# Substitutions in an antibody Fv designed against NsrR

Target, the HTH-type transcriptional repressor NsrR from a Flavobacteriales bacterium: MFSKACEYGIRAAMCLASFGRTDRRMSIREVAERTGSPEAFTAKVLRKLVEGGVVVSQRGPHGGFLISPEQARKIRISHIVDLIDGDSVYKGCGLGLDTCDARKPCPLHDQFAKVRADLRSMLEGTTLHDVVNGVPLDRIILKR

Starting Fv: VH: QVQLQESGPGLVAPSQSLSITCTVSGFSLKNNYMNWVRQPPGKGLEWLGMIKPKGSTYYNSALKSRLSISKDNSKSQVFLKMNSLHTDDTARYYCARLNVLQEEYWGQGTTLTVSS VL: DIVLTQSPASLSASVGETVTITCRASGNVNKLLAWYQQKQGKSPQLLVYSASSLADGVPSRFSGSGSGTQYSLKINSLQPEDFGSYYCQHLHGTPWTFGGGTKLEIK

This is the structural model for those sequences.
């Protein structure tokens, strides 16, 4: 469904939004530890999220990454997906065919189109605030 | 500071094609949504289409067959092309960053007149 | 495509009054609805996003509300600078259509 980069991007954003409720900035290492991702990979993902306006970064010894509660109310899960995966999650065939669209439909094209429309609606309708609001910090589990 | 500036031909004859360039500064196109919107004189706003961060394009359904949106991230430019112009295509054309994650910005717009 | 119907098409009110503009969607837009103000001769400016969140720098006399297919923009205590046109726009799937607009004239 999502690429690995997108999965970790969503996890990183949830992590930052959860700790942003207490105005806590996090380092790449802290995010990587909590999401179960290598530091180099986490850094790459966080850079994309900063450039896309999802995450705020501050340089220096007191810096780090932050998603404030106000920012979390703006961020939709679809924004993270658009930045990292683009439209690939909304396209393609459940049968694994390389091309599937309205002009060259696979046998299940119309049925998968409805599932993908529901997925788009859910991703577009869910903010980071919706996901992390009211969840205690010790109950946020982003590792497997 | 964020700036968006549209540049287009001003006057075009019917049946010909339109090409408008939006030049942006103050942010990276690579990670932003860019939109084209037009407004005929004295009328409302009409969304024409967008290009998403990774390059996927979406268009107004009624105009889709005549529209093409593209971008060049390295030149900080977004392009709108429209074929088979009608006098009804006379409007002010805006480019806009319509991503509420960052402050939304509109260009000043450029006027296109389609006339013989 | 989702069609947005704004009401009223035009409205006159005095400074200090409260007005409400409505936007009805032909299908559920999941609160992915924005309101714009456009003053004559100027580009549109964002007022409200996500149905009810004020954009930065927008006075608190503006408020948005609604869900599903019914949305409203309320302007309390109108000021002279509030005259102009108002547009709703949905961002729930493409196309990102606009409403037909509401002209607000200050008496």
């Amino acid at each position: 469904m999502f690429s690995k980069a997108c999965e970790y991007g969503i996890r990183a954003a949830m992590c930052l939004a959860s700790f942003g409720r207490t105005d806590r900035r996090m380092s790449i290492r802290e995010v990587a530890e909590r999401t179960g991702s290598p530091e180099a990979f986490t850094a790459k993902v966080l850079r994309k999220l900063v450039e896309g306006g999802v995450v705020v970064s501050q340089r220096g010894p007191h810096g780090g990454f932050l998603i404030s509660p106000e920012q979390a109310r703006k961020i939709r899960i679809s924004h993270i997906v658009d930045l990292i995966d683009g439209d690939s999650v909304y396209k393609g065939c459940g049968l694994g065919l390389d091309t599937c669209d309205a002009r060259k439909p696979c046998p299940l094209h119309d049925q998968f189109a409805k599932v993908r429309a529901d997925l788009r609606s859910m991703l577009e309708g869910t903010t980071l605030h919706d996901v992390v609001n009211g969840v205690p910090l010790d109950r946020i589990i982003l590792k497997r | 500071q964020v700036q968006l500036q549209e540049s287009g031909p001003g006057l075009v004859a019917p049946s010909q094609s339109l090409s408008i360039t939006c030049t942006v500064s103050g942010f990276s196109l690579k990670n932003n949504y860019m939109n084209w919107v037009r407004q005929p004189p004295g009328k409302g706003l009409e969304w024409l289409g967008m290009i998403k961060p990774k390059g996927s394009t979406y268009y107004n359904s009624a105009l889709k067959s005549r529209l093409s949106i593209s971008k060049d991230n390295s030149k900080s430019q977004v392009f709108l092309k429209m074929n088979s112009l009608h006098t009804d295509d006379t409007a002010r054309y805006y480019c806009a960053r319509l991503n509420v994650l960052q402050e939304e910005y509109w260009g000043q717009g450029t006027t296109l007149t389609v006339s013989s | 495509d989702i069609v947005l119907t704004q009401s009223p098409a035009s409205l006159s009110a005095s400074v200090g009054e409260t007005v409400t503009i409505t936007c009805r969607a032909s299908g559920n837009v999941n609160k992915l609805l924005a309101w714009y103000q456009q003053k004559q001769g100027k580009s549109p400016q964002l007022l409200v996003y996500s149905a009810s969140s004020l954009a930065d720098g927008v006075p608190s006399r503006f408020s948005g509300s609604g869900s599903g297919t019914q949305y409203s923009l309320k302007i309390n205590s109108l000021q002279p600078e509030d005259f102009g046109s108002y547009y709703c726009q949905h961002l729930h799937g493409t196309p990102w259509t606009f409403g037909g607009g509401t002209k607000l004239e200050i008496k």

The site was largely helical, with target L83 and I75 offering hydrophobic surface among acidic residues (E51, D82, D87, E124) and basic ones (K48, K74, R76, R120). Binder residues are marked heavy or light and numbered sequentially along each chain. Each design was compared with the template, the best design up to that point. All structures and binding effects described here were computed, not measured.

## Heavy P53L and S56T

With heavy P53L and S56T, the target was predicted to be held far more weakly. In the template's CDR-H2, heavy P53 lay against target L83 and heavy S56 hydrogen-bonded to target D87. The variant could not be placed reliably. Losing the rigid proline may have altered the loop, but neither substitution was isolated.

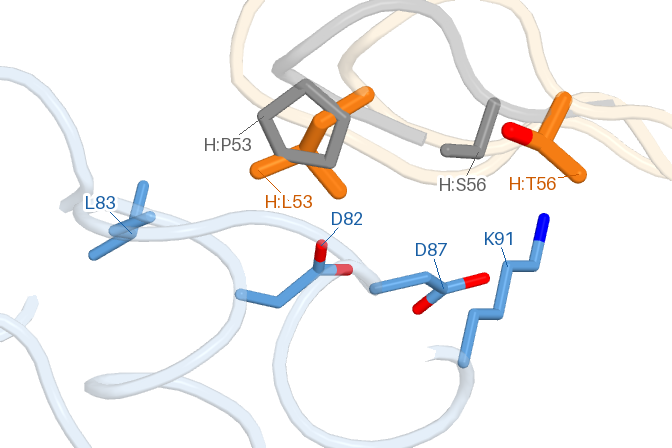
Heavy P53L and S56T near target D82, L83 and D87, with old side chains in gray, new ones in orange and target residues in blue. Throughout, dashed lines are the polar contacts of just the one model drawn; only those that persist from model to model count as bonds in the text.

## Heavy Y33H

Heavy Y33H greatly destabilized the modelled complex. The CDR-H1 tyrosine had rested against target D82 and hydrogen-bonded to it, whereas histidine yielded no dependable binding geometry. Histidine can also donate a hydrogen bond, but its shorter reach may have been insufficient here.

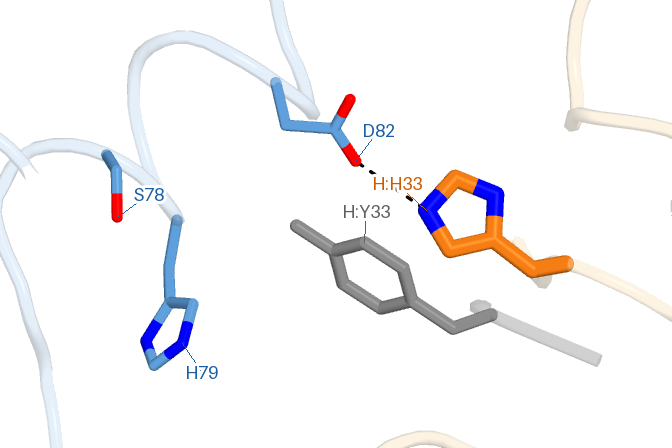
Heavy Y33H beside target S78, H79 and D82.

## Heavy P53K

Our calculations indicated that heavy P53K strongly disfavored complex formation. No trustworthy arrangement emerged to show the new contacts. A flexible, charged lysine was probably a poor replacement for a compact ring that constrained CDR-H2 and met the hydrophobic target L83.

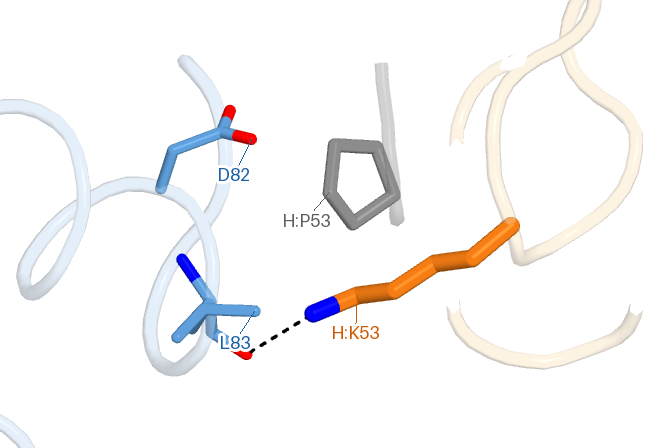
Heavy P53K with target D82 and L83.

## Light L32Q

The predicted effect of light L32Q was favorable for binding, and this design became the template. In CDR-L1, leucine had touched target R76 and E124, while glutamine kept only R76. Elsewhere, heavy L101 gained contact with target G53 and a backbone hydrogen bond to target Q71. The salt bridge from heavy K52 to target D87 disappeared, as did the backbone hydrogen bond from light G93 to target E124. A polar amide may have suited the charged surroundings better than leucine.

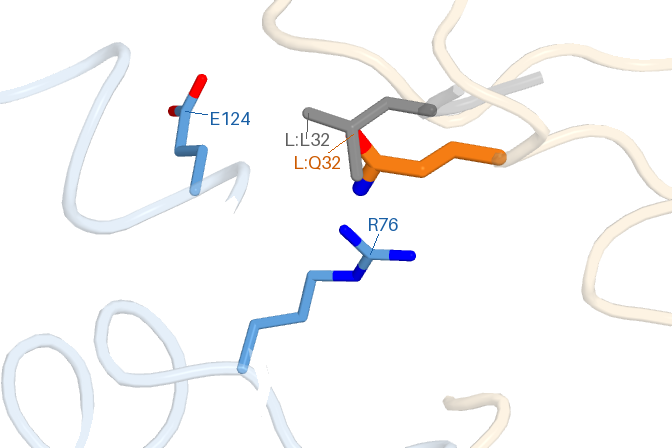
Light L32Q with target R76 and E124.

## Heavy N32T

With heavy N32T, the target was expected to be held about as tightly, and the template was kept. The CDR-H1 asparagine had only grazed target E51, and threonine made no persistent contact. In CDR-H3, heavy V100 reached target K74, heavy Q102 traded contact with target G53 for a hydrogen bond to the target E51 backbone, and heavy L101 lost its bond to target Q71. These shifts may have offset one another.

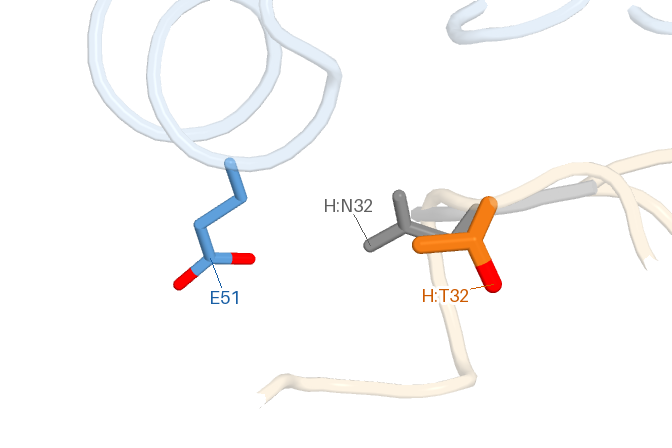
Heavy N32T near target E51.

## Heavy N99Q and L101D

The computed outcome of heavy N99Q and L101D was a much less stable complex. In the template's CDR-H3, heavy N99 hydrogen-bonded to the backbone of target G52, and heavy L101 nestled among target G53, V54, K74, I75 and H79. The variant's position was uncertain. Burying a carboxylate in that partly nonpolar patch was plausibly costly, although the longer amide at heavy position 99 may have contributed.

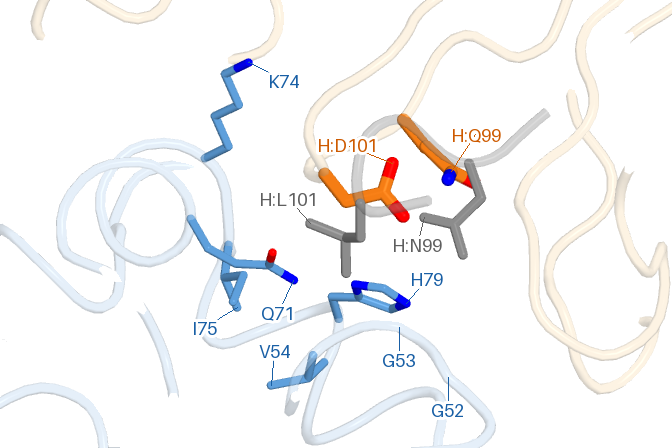
Heavy N99Q and L101D with target G52, G53, V54, K74, I75 and H79.

## Heavy N99F and L101A

Calculations indicated that heavy N99F with L101A disfavored complex formation. Phenylalanine met target H79 but gave up the hydrogen bond to target G52. Alanine kept the backbone bond to target Q71, yet of the leucine's packing partners only target I75 remained. Heavy K54 also lost contact with target L83. Either the reduced packing or the missing hydrogen bond could have been responsible.

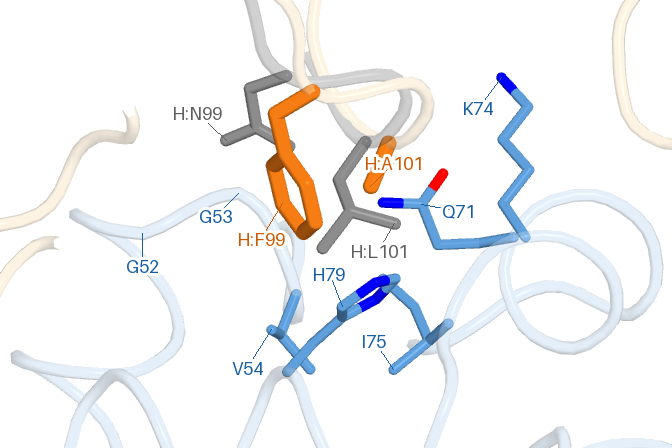
Heavy N99F and L101A with target G52, Q71, I75 and H79.

## Heavy S28K and Y33K

Heavy S28K with Y33K, both in CDR-H1, was predicted to be highly unfavorable for binding. Heavy K28 formed a salt bridge with target E51, which serine had scarcely reached. Heavy K33 paired with target D82, and heavy K52 regained its bridge to target D87. However, the tyrosine's hydrogen bond and its contact with target H79 were gone, along with the links from heavy K54 to target L83 and heavy L101 to target Q71. The added charge pairs, which carry a desolvation cost, apparently did not compensate.

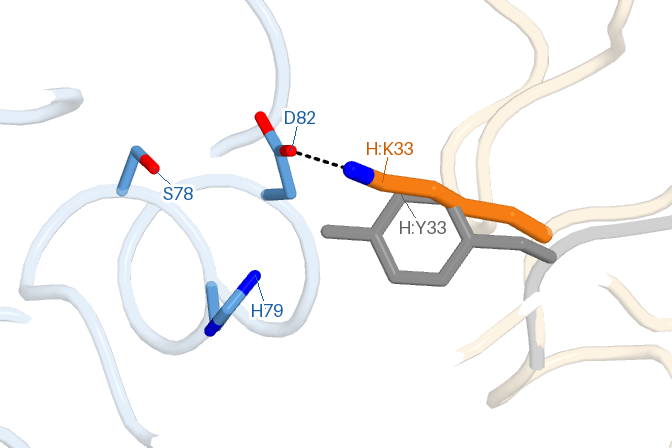
Heavy Y33K beside target S78, H79 and D82.

## Heavy K54R and Y58F

With heavy K54R and Y58F in CDR-H2, a weaker hold on the target was predicted. Arginine added packing against target I84 and a hydrogen bond to its backbone, but remained near the like-charged target K48. Phenylalanine touched target D87 and R120 but lacked the hydroxyl that had bonded to D87. Heavy L101 also lost its bond to target Q71. The missing hydroxyl was a plausible cause, though it was not tested alone.

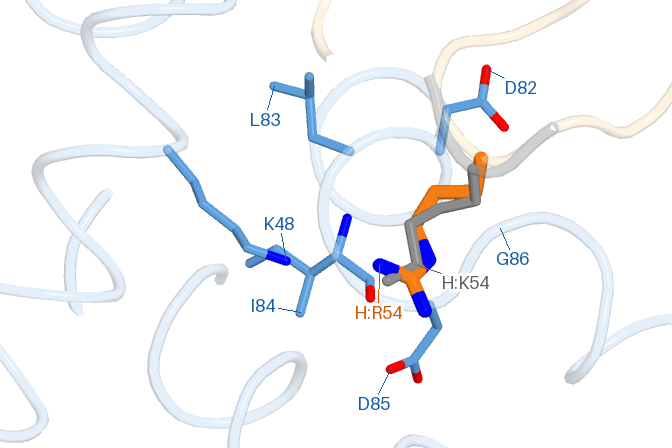
Heavy K54R with target K48, L83, I84, D85 and G86.

## Heavy N31Y and light Y49E

Heavy N31Y and light Y49E stabilized the modelled complex, and both were carried into the template. In CDR-H1, tyrosine gave up the asparagine's hydrogen bond to target E51, kept packing against target E51 and L83, and extended to target K48. In the light framework, glutamate formed a salt bridge with target K74, replacing the tyrosine's packing there and its hydrogen bond to target E70. Heavy Q102 gained a bond to the target E51 backbone, and heavy K54 no longer sat close to target K48. Broader packing and better charge matching may both have helped.

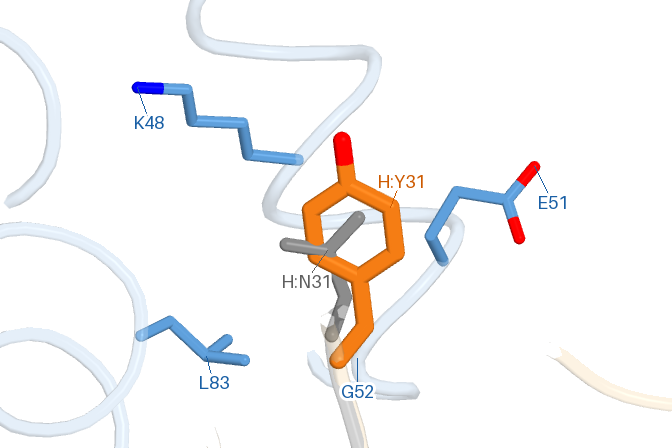
Heavy N31Y with target K48, E51 and L83.

## Heavy K52D and light G93S

Our calculations indicated that heavy K52D with light G93S strongly disfavored complex formation. Heavy K52 had formed a salt bridge with target D82, despite lying near target R120, while light G93 in CDR-L3 had only brushed target E124. No reliable placement was found for the variant. Repulsion between the new aspartate and target D82 was a likely factor, although a backbone effect of replacing glycine could not be excluded.

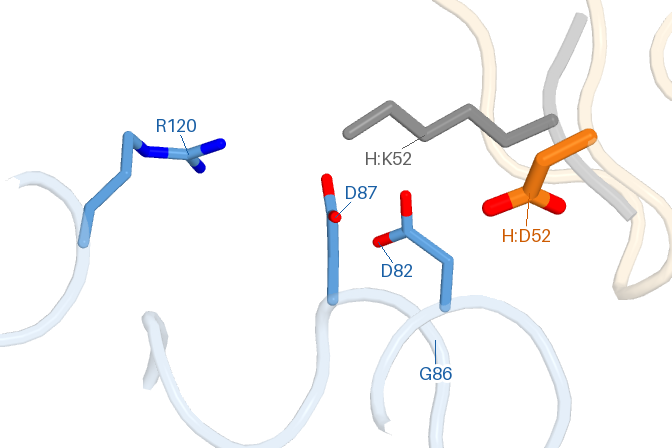
Heavy K52D, laid onto the template's pose, with target D82, D87 and R120.

## Heavy Y31Q and V100N

The computed effect of heavy Y31Q and V100N was unfavorable for binding. Glutamine still met target K48 and E51 but not L83, and heavy K54 again approached target K48. Heavy position 100 in CDR-H3 made only marginal contact before and after. This suggested, without isolating it, a role for aromatic packing at heavy position 31.

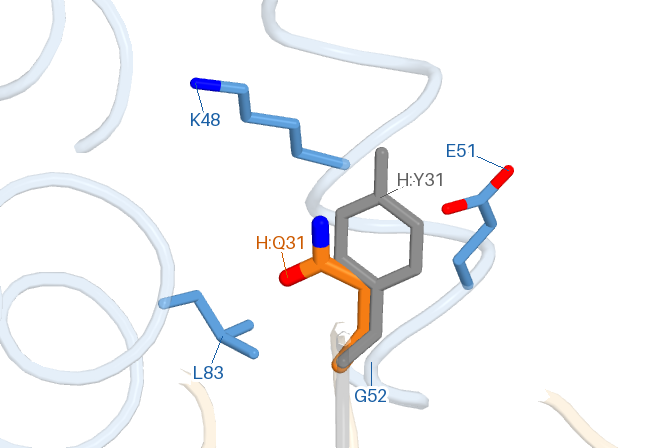
Heavy Y31Q with target K48, E51 and L83.

## Heavy Y33F and L101Y

With heavy Y33F and L101Y, the target was expected to be held more weakly. Phenylalanine stayed against target D82 but could not hydrogen-bond to it. Heavy Y101 retained the leucine's packing partners and added hydrogen bonds to target Q71 and the target G52 backbone, while heavy Q102 lost its bond to target E51. Removing the heavy Y33 hydroxyl may have outweighed the gains, or the larger CDR-H3 residue may have fitted less well.

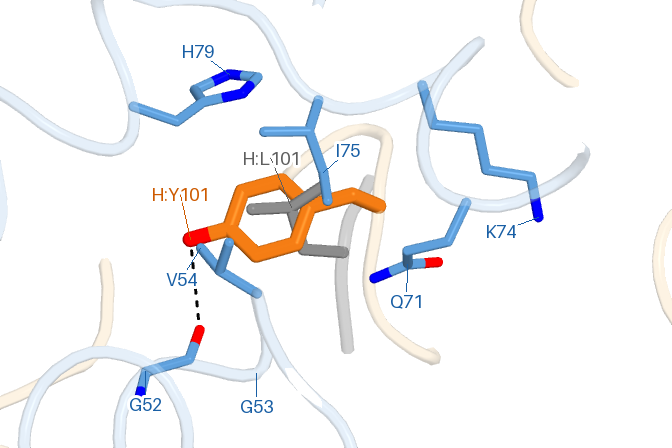
Heavy L101Y among target G52, G53, V54, Q71, K74, I75 and H79.

## Heavy N32L and Y58W

The predicted outcome of heavy N32L and Y58W was a greatly destabilized complex. Leucine, at a peripheral position, made no lasting contact. Heavy Y58 had packed against and hydrogen-bonded to target D87 and R120, whereas tryptophan merely leaned on R120. Heavy Y31 also lost target K48. Light H92 and T94 gained contacts with target G125 and E124, respectively, and heavy K52 moved clear of target R120, but these changes apparently could not replace the lost interactions.

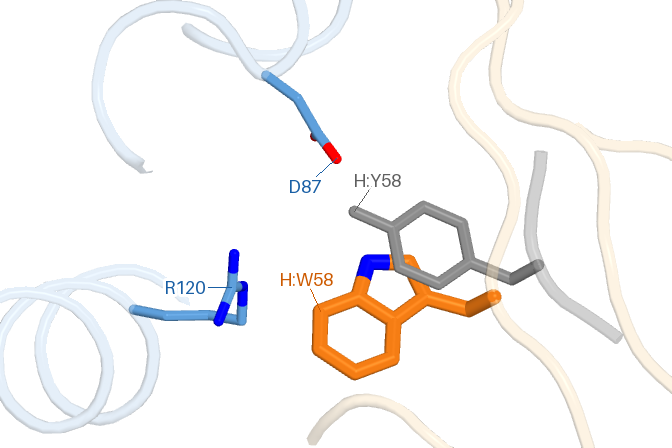
Heavy Y58W with target D87 and R120.

## Light Q32L

Calculations indicated that light Q32L, which restored the starting residue, disfavored complex formation. Both side chains lay against target R76, so the contacts did not explain the difference. The result nevertheless agreed with the earlier preference for glutamine.

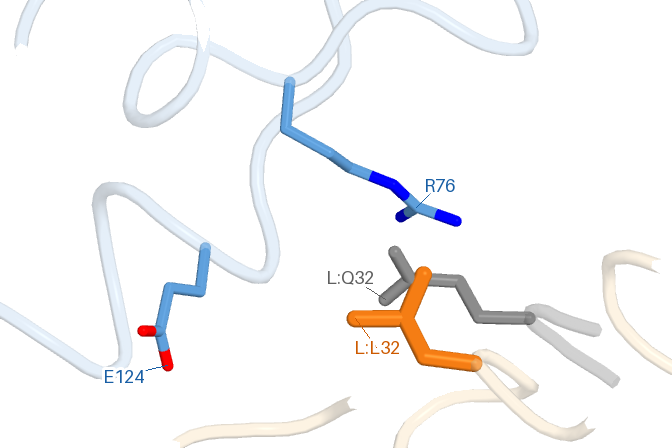
Light Q32L with target R76 and E124.

## Heavy Y33T and P53L

Heavy Y33T with P53L was computed to be very unfavorable for binding. Threonine lost the tyrosine's interactions with target D82, while leucine touched D82 as well as target L83. Packing was also lost between heavy Y31 and target K48, heavy K52 and target D82, and heavy K54 and target L83. This suggested a poorer fit across both CDR-H1 and CDR-H2.

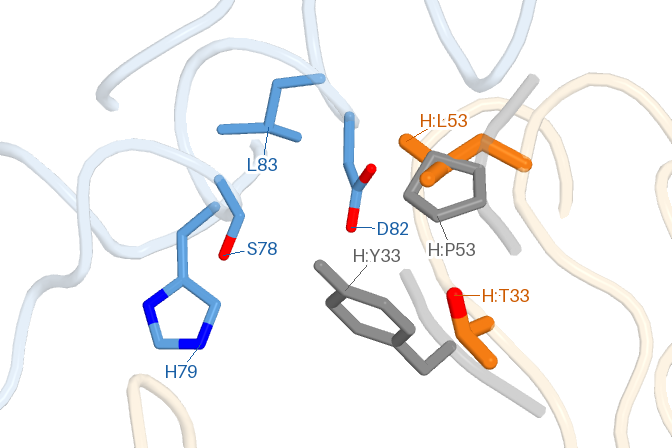
Heavy Y33T and P53L with target H79, D82 and L83.

## The resulting Fv and the preferences of the site

The best design carried light L32Q, heavy N31Y and light Y49E. It had a confidently modelled interface and was predicted to bind far better than the starting Fv.

Its sequence: VH: QVQLQESGPGLVAPSQSLSITCTVSGFSLKYNYMNWVRQPPGKGLEWLGMIKPKGSTYYNSALKSRLSISKDNSKSQVFLKMNSLHTDDTARYYCARLNVLQEEYWGQGTTLTVSS VL: DIVLTQSPASLSASVGETVTITCRASGNVNKQLAWYQQKQGKSPQLLVESASSLADGVPSRFSGSGSGTQYSLKINSLQPEDFGSYYCQHLHGTPWTFGGGTKLEIK

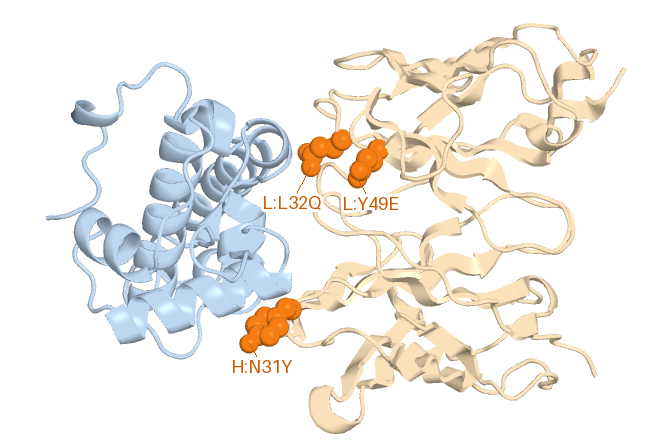
The whole final complex, with the target in pale blue, the binder in pale orange and side chains that differ from the start as orange spheres.

The predictions favored a heavy-chain core built around target D82, L83 and D87. The clearest cases, each tested by a single substitution, were tyrosine at heavy 33, hydrogen-bonding to target D82, and proline at heavy 53, against target L83. Paired substitutions gave less direct support for a positive charge at heavy 52, a tyrosine hydroxyl at heavy 58, and leucine at heavy 101 in the patch around target V54 and I75.

Around that core, the predictions favored glutamine over leucine at light 32, beside target R76, and an aromatic ring at heavy 31 combined with an acid at light 49, facing target K74. They disfavored designs that replaced the heavy-chain proline or interface tyrosines, shrank or enlarged heavy L101, or put an acid at heavy 52 or 101. Extra salt bridges or hydrogen bonds did not rescue predicted binding when these core residues were changed.